# Designing a minibinder against a DUF4926 domain

The target is a DUF4926 domain-containing protein from Cyanophyceae.

Target sequence: MKPEVFDVVELLEDMPARNLKLGMQGTILEDYGTAYEVEFADDHGATIEMLALKPDQFVVVWRSVTQSWLPVSDQVAAIVEQLPDDRRKQVFEYARSLWSQNKLEKALQ

Starting binder sequence: MSEEEKERMLKAALAALRQILLMAFREELDELKERKAKEGEGRPTPEEVRKVFRELKKWFDKEVEEIIKAFEKL

The two are predicted to dock like this:
């Protein structure tokens, strides 16, 4: 899925020289083709940073075209699609572990 | 009105204001793109994009202050 202007994205890496941390959310302001201009603001609306990010530096969390949040499953899929096979296997193993744990917790209720 | 309801209303008002900012920004940037295309100048640079946004942000920041003041009086 292609990021679009006014989508909200979540940063996938720390950028301490820019005062940005993994997990911070920003808004796409412009599509440069191979990169996107993103504005990050604090809880008070003040701009923390404006910079160009490449698509592998973020994940879309909210779509402007639908005015809705992406399901977490779609966000995970987007990240996994950029991982090598050994990392994809690690994600699957962890998901299976969580699945088994959830089934056990329901059986004990 | 509860404090929780006041906070929810404030967040909704600020969210609406931000949407107006983004729409105004897109309109201004689209006008710049059209002008540059007519003049054969290519696409706006990142610096030009940031300048357009920063100018509109000055207005936005002032409006945020006014909205917060209004809700403090409730």
């Amino acid at each position: 899925m292609k990021p679009e202007v006014f989508d909200v994205v979540e940063l996938l890496e720390d950028m301490p020289a820019r005062n940005l941390k993994l997990g911070m959310q920003g808004t796409i302001l412009e599509d440069y083709g191979t990169a996107y201009e993103v504005e990050f603001a604090d809880d008070h609306g003040a701009t923390i940073e404006m910079l160009a990010l490449k698509p592998d530096q973020f994940v879309v969390v909210w779509r402007s075209v639908t005015q809705s949040w992406l399901p977490v499953s779609d966000q995970v899929a987007a990240i996994v699609e950029q991982l090598p096979d050994d990392r994809r296997k690690q994600v699957f193993e962890y998901a299976r572990s969580l699945w088994s744990q959830n089934k056990l917790e329901k059986a004990l209720q | 009105m509860s404090e929780e309801e006041k906070e929810r209303m404030l967040k909704a008002a600020l969210a609406a204001l931000r949407q107006i900012l983004l729409m105004a920004f897109r309109e201004e940037l689209d006008e710049l793109k059209e002008r540059k295309a007519k003049e054969g100048e290519g696409r706006p640079t990142p610096e030009e994009v940031r300048k357009v946004f920063r100018e509109l942000k000055k207005w936005f920041d002032k409006e945020v202050e006014e909205i917060i003041k209004a809700f403090e009086k409730l």

Nothing here is measured: every structure and outcome is a computational prediction.

## L22M, R26Y and F53D

The binder's Leu22 rests on target Phe6. Its Arg26 touches target Val5 and Phe6, hydrogen-bonds to the Leu29 backbone and pairs with Glu30, while its Phe53 covers target Leu29, Glu39 and Met50. With all three replaced, the variant underperforms the start by a wide margin in silico. No reliable complex emerges. Aspartate beside target Glu39 is a plausible liability, but the substitutions cannot be judged separately.

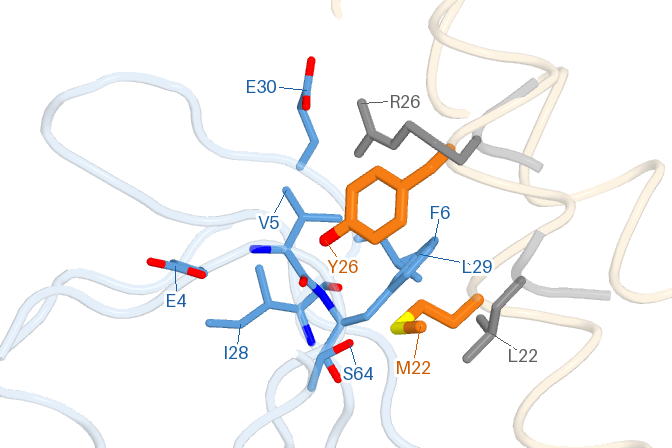
R26Y and L22M are laid onto the earlier pose near target Val5, Phe6, Leu29 and Glu30, with old side chains gray, new ones orange and target residues blue. Each close-up shows one of several predicted models, with close polar atoms joined by dashes; the discussion ignores those that don't recur across predictions.

## R18K, E27K and R43P

Binder Arg18, in helix 1, hydrogen-bonds to target Thr27 and forms a salt bridge with Glu39. The binder's Glu27 and loop residue Arg43 have no steady target contact. This variant outperforms the start in silico and becomes the best design so far, so all three substitutions carry forward. Lys18 keeps the salt bridge but loses the hydrogen bond, and the other two still make no lasting contact. These contacts do not explain the gain, and no single substitution can be credited.

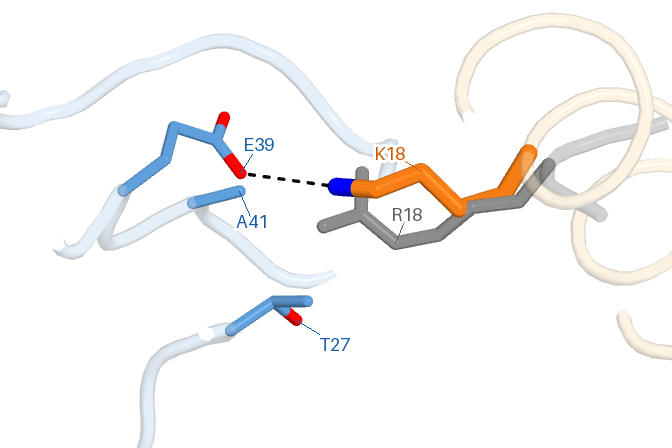
R18K is shown with target Thr27, Glu39 and Ala41.

## K33N

Lys33, in the binder's first helix, forms a salt bridge with target Glu30. In silico, asparagine here greatly underperforms the best design so far. Asn33 finds no steady partner, although binder Met23 now touches target Phe6. A short, neutral side chain probably cannot replace lysine's reach and charge.

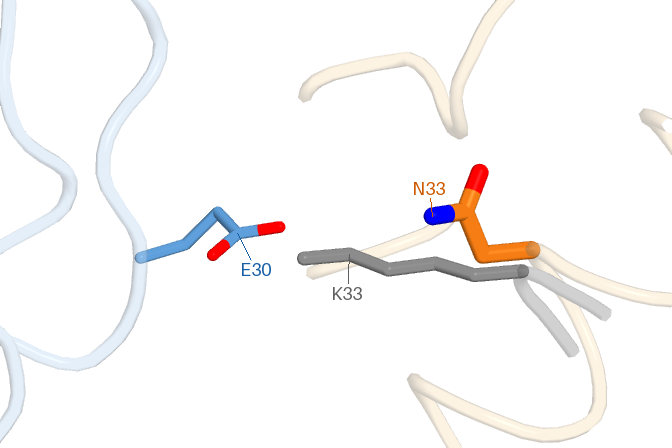
K33N appears beside target Glu30.

## L22K

Binder Leu22 lies against the ring of target Phe6. The lysine variant underperforms heavily in silico. Lys22 still touches Phe6, so the likely problem is the quality of the contact: a flexible, charged side chain makes a poorer aromatic partner than a branched hydrocarbon.

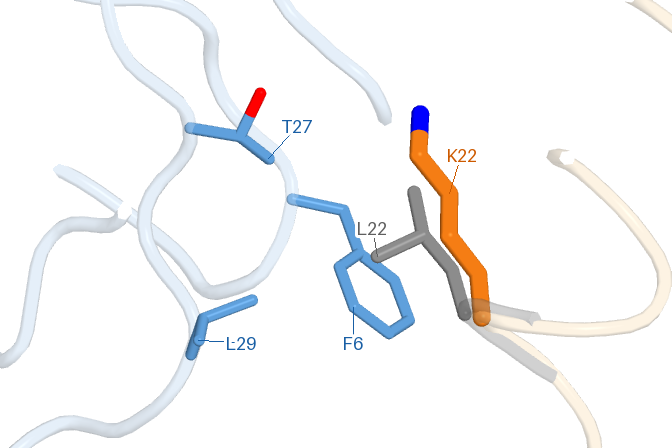
L22K is drawn with target Phe6, Thr27 and Leu29.

## F25Y

Phe25, also in helix 1, contacts target Leu29. Adding a hydroxyl leaves performance in silico about level, and the substitution is not kept. Tyr25 touches target Phe6 and Leu29 and hydrogen-bonds to the Leu29 backbone. Meanwhile, binder Arg26 loses its bond to that backbone, and binder Leu29 leaves target Glu30. The gains and losses may cancel.

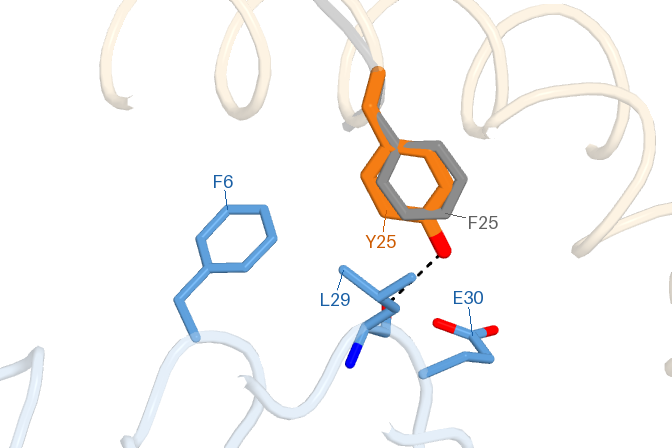
F25Y is shown among target Phe6, Leu29 and Glu30.

## L29R

The binder's own Leu29 leans on target Glu30. Arginine in its place underperforms the best design so far in silico. Arg29 makes a salt bridge to Glu30, but binder Arg26 loses both its bridge to that glutamate and its hydrogen bond to the target's Leu29 backbone. The new charge seems to compete for a partner that is already occupied.

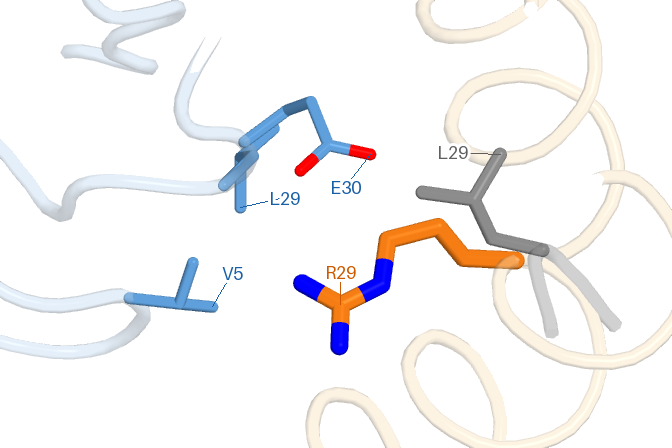
The binder's L29R appears with target Val5, Leu29 and Glu30.

## F53K

Phe53, in the binder's second helix, spans target Leu29, Glu39 and Met50. With lysine there, the design underperforms severely in silico, and the model cannot place it with confidence. Although lysine could in principle pair with Glu39, this patch of strands probably needs the broad, nonpolar face of a ring.

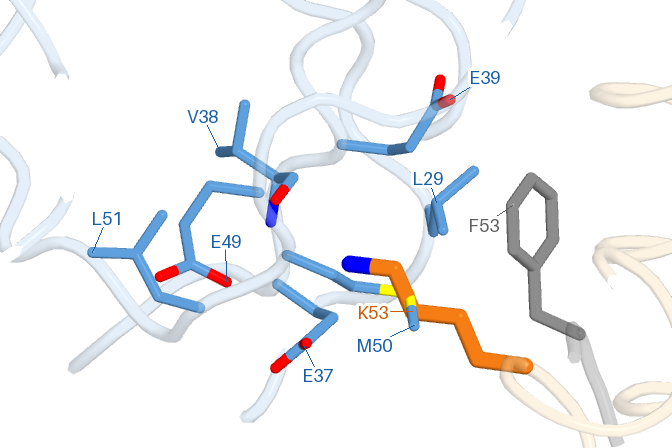
F53K is overlaid on the earlier pose near target Leu29, Glu39 and Met50.

## V49Y

Binder Val49, a turn earlier in helix 2, nestles against target Glu30 and Tyr32. The tyrosine variant greatly underperforms in silico. Its docking becomes uncertain, perhaps because a large ring cannot fit the space that compact valine fills.

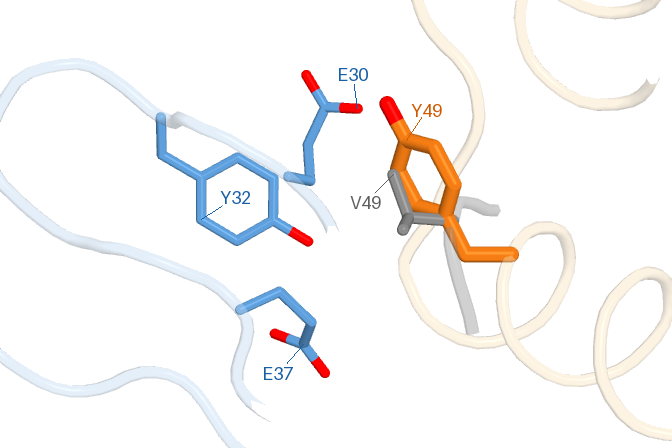
V49Y is drawn with target Glu30, Tyr32 and Glu37.

## L14Q, P46W and R50H

Binder Leu14 grazes target His44, and binder Pro46 sits against target Tyr32. The binder's Arg50 lies along target Glu37 and Met50, forming a salt bridge with the glutamate. Together, these substitutions underperform by a large margin in silico and yield no dependable binding mode. Losing arginine's charge or adding tryptophan's bulk could be responsible, but neither is isolated.

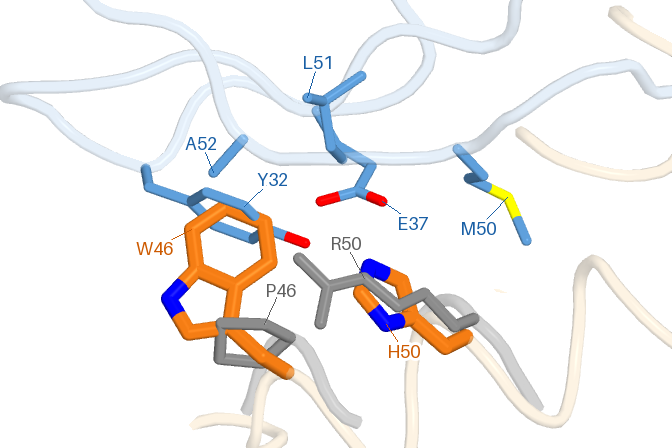
R50H and P46W are laid onto the earlier pose beside target Tyr32, Glu37 and Met50.

## R54E

Arg54, in binder helix 2, touches target Met50. In silico, the charge reversal underperforms drastically, leaving the binder's position unresolved. Glutamate is shorter and may cover the methionine less well. It also brings negative charge toward a surface bearing target Glu37 and Glu39, which may repel it.

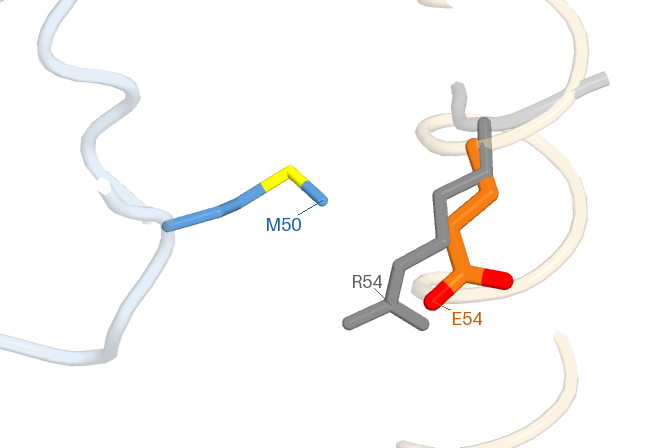
R54E is superimposed on the earlier pose next to target Met50.

## F25I, F53R and K57R

Binder Phe25 and Phe53 both contact target Leu29, and Phe53 also meets target Glu39 and Met50. Binder Lys57 pairs with target Glu39 and hydrogen-bonds to Thr47 and the Gly45 backbone. The variant badly underperforms in silico, with no trustworthy complex. Given F53K, losing the ring at position 53 may be enough to account for this, so little can be concluded about the other two substitutions.

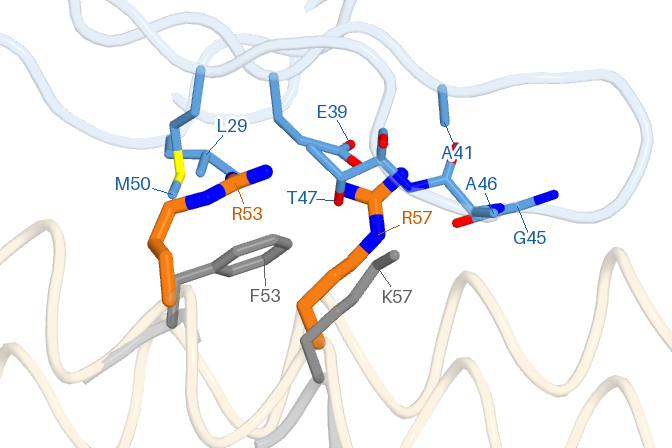
F53R and K57R are overlaid on the earlier pose near target Leu29, Glu39, Gly45, Thr47 and Met50.

## F60Y

Further along helix 2, binder Phe60 rests on Gly45 in a target loop. Tyrosine performs about as well in silico and is not adopted. Tyr60 only brushes Gly45, suggesting that this spot accepts a hydroxyl without rewarding it.

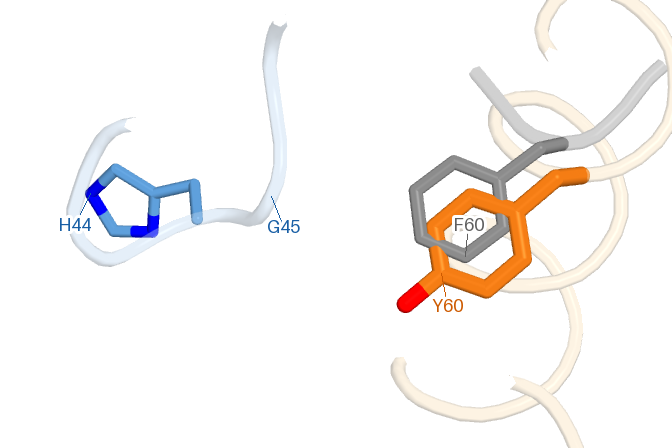
F60Y is shown by target His44 and Gly45.

## P46V

Pro46, near the start of binder helix 2, contacts target Tyr32. The valine variant underperforms the best design so far in silico. Val46 still meets Tyr32, but binder Lys57 loses its salt bridge to target Glu39. Valine's branching close to the backbone may shift how the helix sits, with effects several turns away.

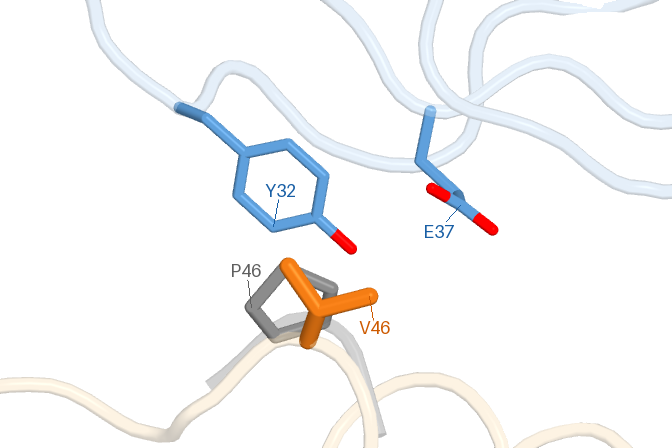
P46V appears with target Tyr32 and Glu37.

## M23F, L29A and F53L

Binder Met23 has no steady target contact, binder Leu29 touches target Glu30, and binder Phe53 covers target Leu29, Glu39 and Met50. This combination underperforms sharply in silico, and its placement is unreliable. Shrinking two contact residues may leave gaps at the interface, though this variant cannot apportion the loss.

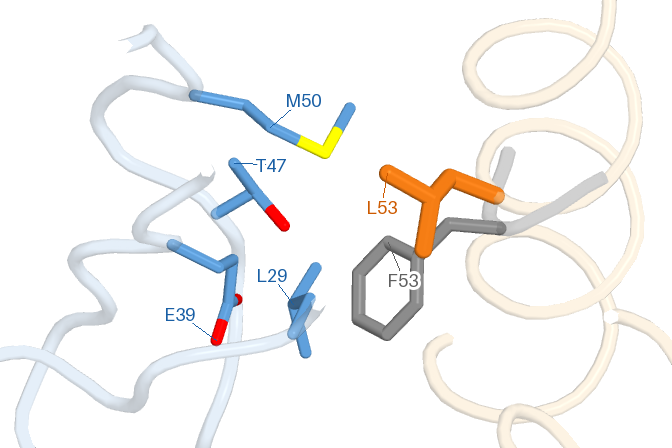
F53L is laid onto the earlier pose among target Leu29, Glu39, Thr47 and Met50.

## P46H

This substitution again replaces the binder proline that lies against target Tyr32. In silico, the variant roughly matches the best design so far, which stays unchanged. His46 preserves the tyrosine contact. Proline therefore appears dispensable, and a small ring may suit this site better than valine's branched shape.

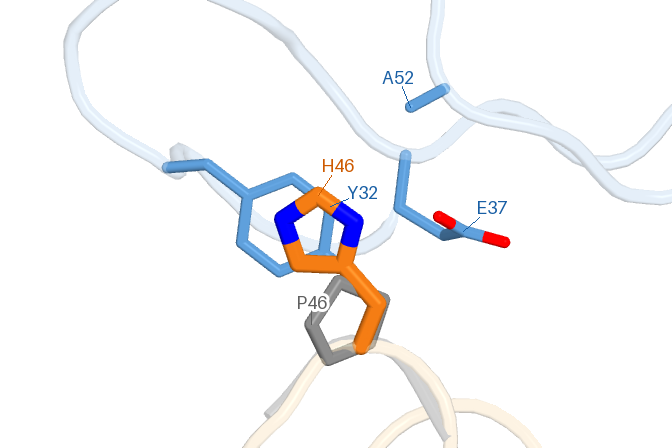
P46H is drawn with target Tyr32, Glu37 and Ala52.

## L22R

Here arginine replaces binder Leu22, the partner of target Phe6. The variant underperforms in silico, though less steeply than L22K. Arg22 maintains the Phe6 contact and adds a hydrogen bond to target Thr27. That bond may partly offset the cost of placing a charge on a nonpolar surface.

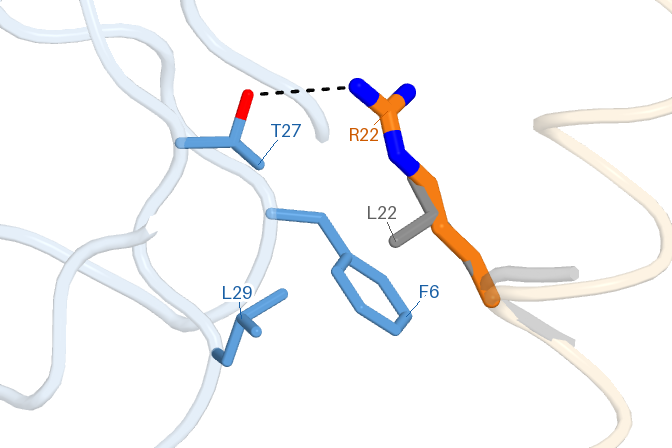
L22R is shown with target Phe6, Thr27 and Leu29.

## F53L

Leucine alone now replaces binder Phe53 over target Leu29, Glu39 and Met50. The result is a large underperformance in silico, with no convincing docked arrangement. This substitution is thus sufficient to undo the predicted interface without M23F or L29A. Since leucine is also nonpolar, the site probably depends on phenylalanine's size and flat shape.

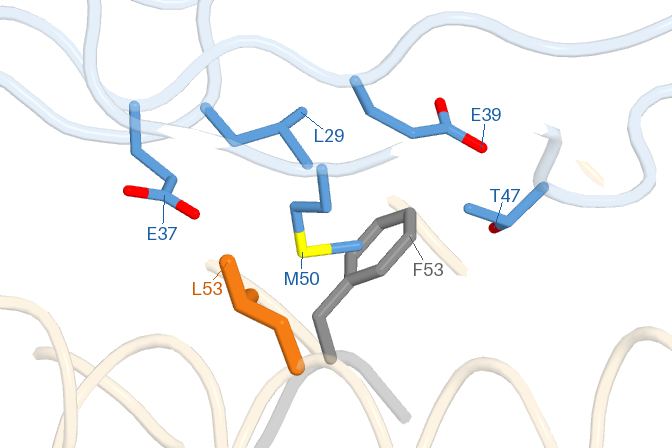
F53L appears beside target Leu29, Glu37, Glu39 and Met50.

## R26F

Binder Arg26 touches target Phe6, hydrogen-bonds to the target's Leu29 backbone and forms a salt bridge with Glu30. Phenylalanine underperforms it by far in silico, and the model settles on no reliable complex. A rigid, uncharged ring may fit poorly beside the acidic Glu30, consistent with the earlier variant containing R26Y.

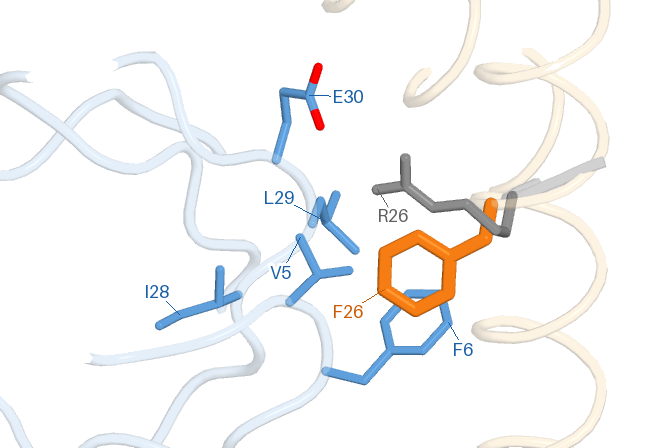
R26F is superimposed on the earlier pose near target Phe6, Leu29 and Glu30.

## R26K

Lysine replaces the same binder arginine, which contacts target Phe6, Glu30 and the Leu29 backbone. This variant outperforms the best design so far in silico and is kept. Lys26 retains only the Phe6 contact, while binder Lys18 trades its salt bridge with target Glu39 for a hydrogen bond to Thr27. The contacts do not readily explain the gain. Taken with R26F, it suggests that a flexible, positive side chain matters more here than arginine's particular bonds.

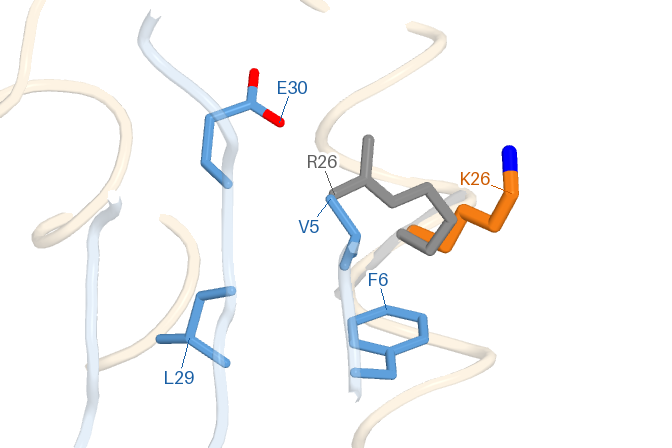
R26K is drawn with target Val5, Phe6, Leu29 and Glu30.

## The final design

The best design overall carries R18K, R26K, E27K and R43P. It greatly outperforms the start in silico, and its interface is predicted with confidence.

Final binder sequence: MSEEEKERMLKAALAALKQILLMAFKKELDELKERKAKEGEGPPTPEEVRKVFRELKKWFDKEVEEIIKAFEKL

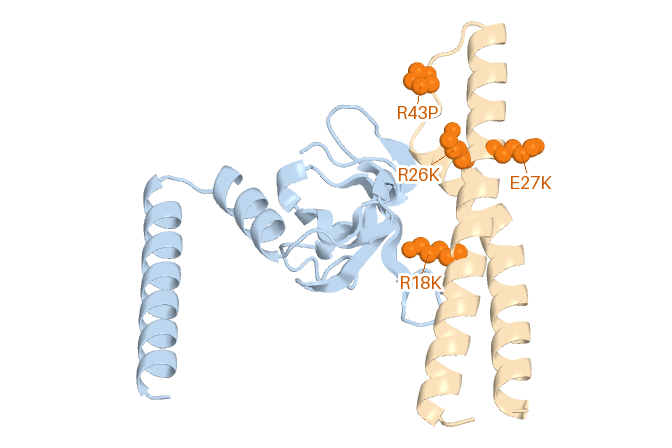
The whole final complex shows the target in pale blue and the binder in pale orange, with side chains that differ from the start as orange spheres.

## What this target wants from a binder

The predictions favor a nonpolar core on the target's strands. Binder Phe53 should cover target Leu29, Glu39 and Met50, where neither leucine nor lysine can stand in. Target Phe6 prefers leucine to a positive residue at binder position 22, and either phenylalanine or tyrosine serves at position 25. Near target Tyr32, the models favor compact valine at binder position 49 and proline or histidine at 46. Binder position 60 accepts phenylalanine or tyrosine against target Gly45.

Around this core, the predictions favor long, positive side chains. Binder Lys33 pairs with target Glu30, binder Arg54 lies on target Met50, and lysine is preferred at binder position 26, beside target Phe6. The final model also uses binder Lys18 at target Thr27, Arg50 at target Glu37 and Lys57 at target Glu39, though none of these is tested alone.

The changes to avoid, on these predictions, are removing the ring at binder position 53, adding a bulky ring at 26 or 49, placing valine at 46, neutralizing 33 and making 54 acidic. Extra positive charge at 22 or 29 is also disfavored, even when it makes a new polar contact.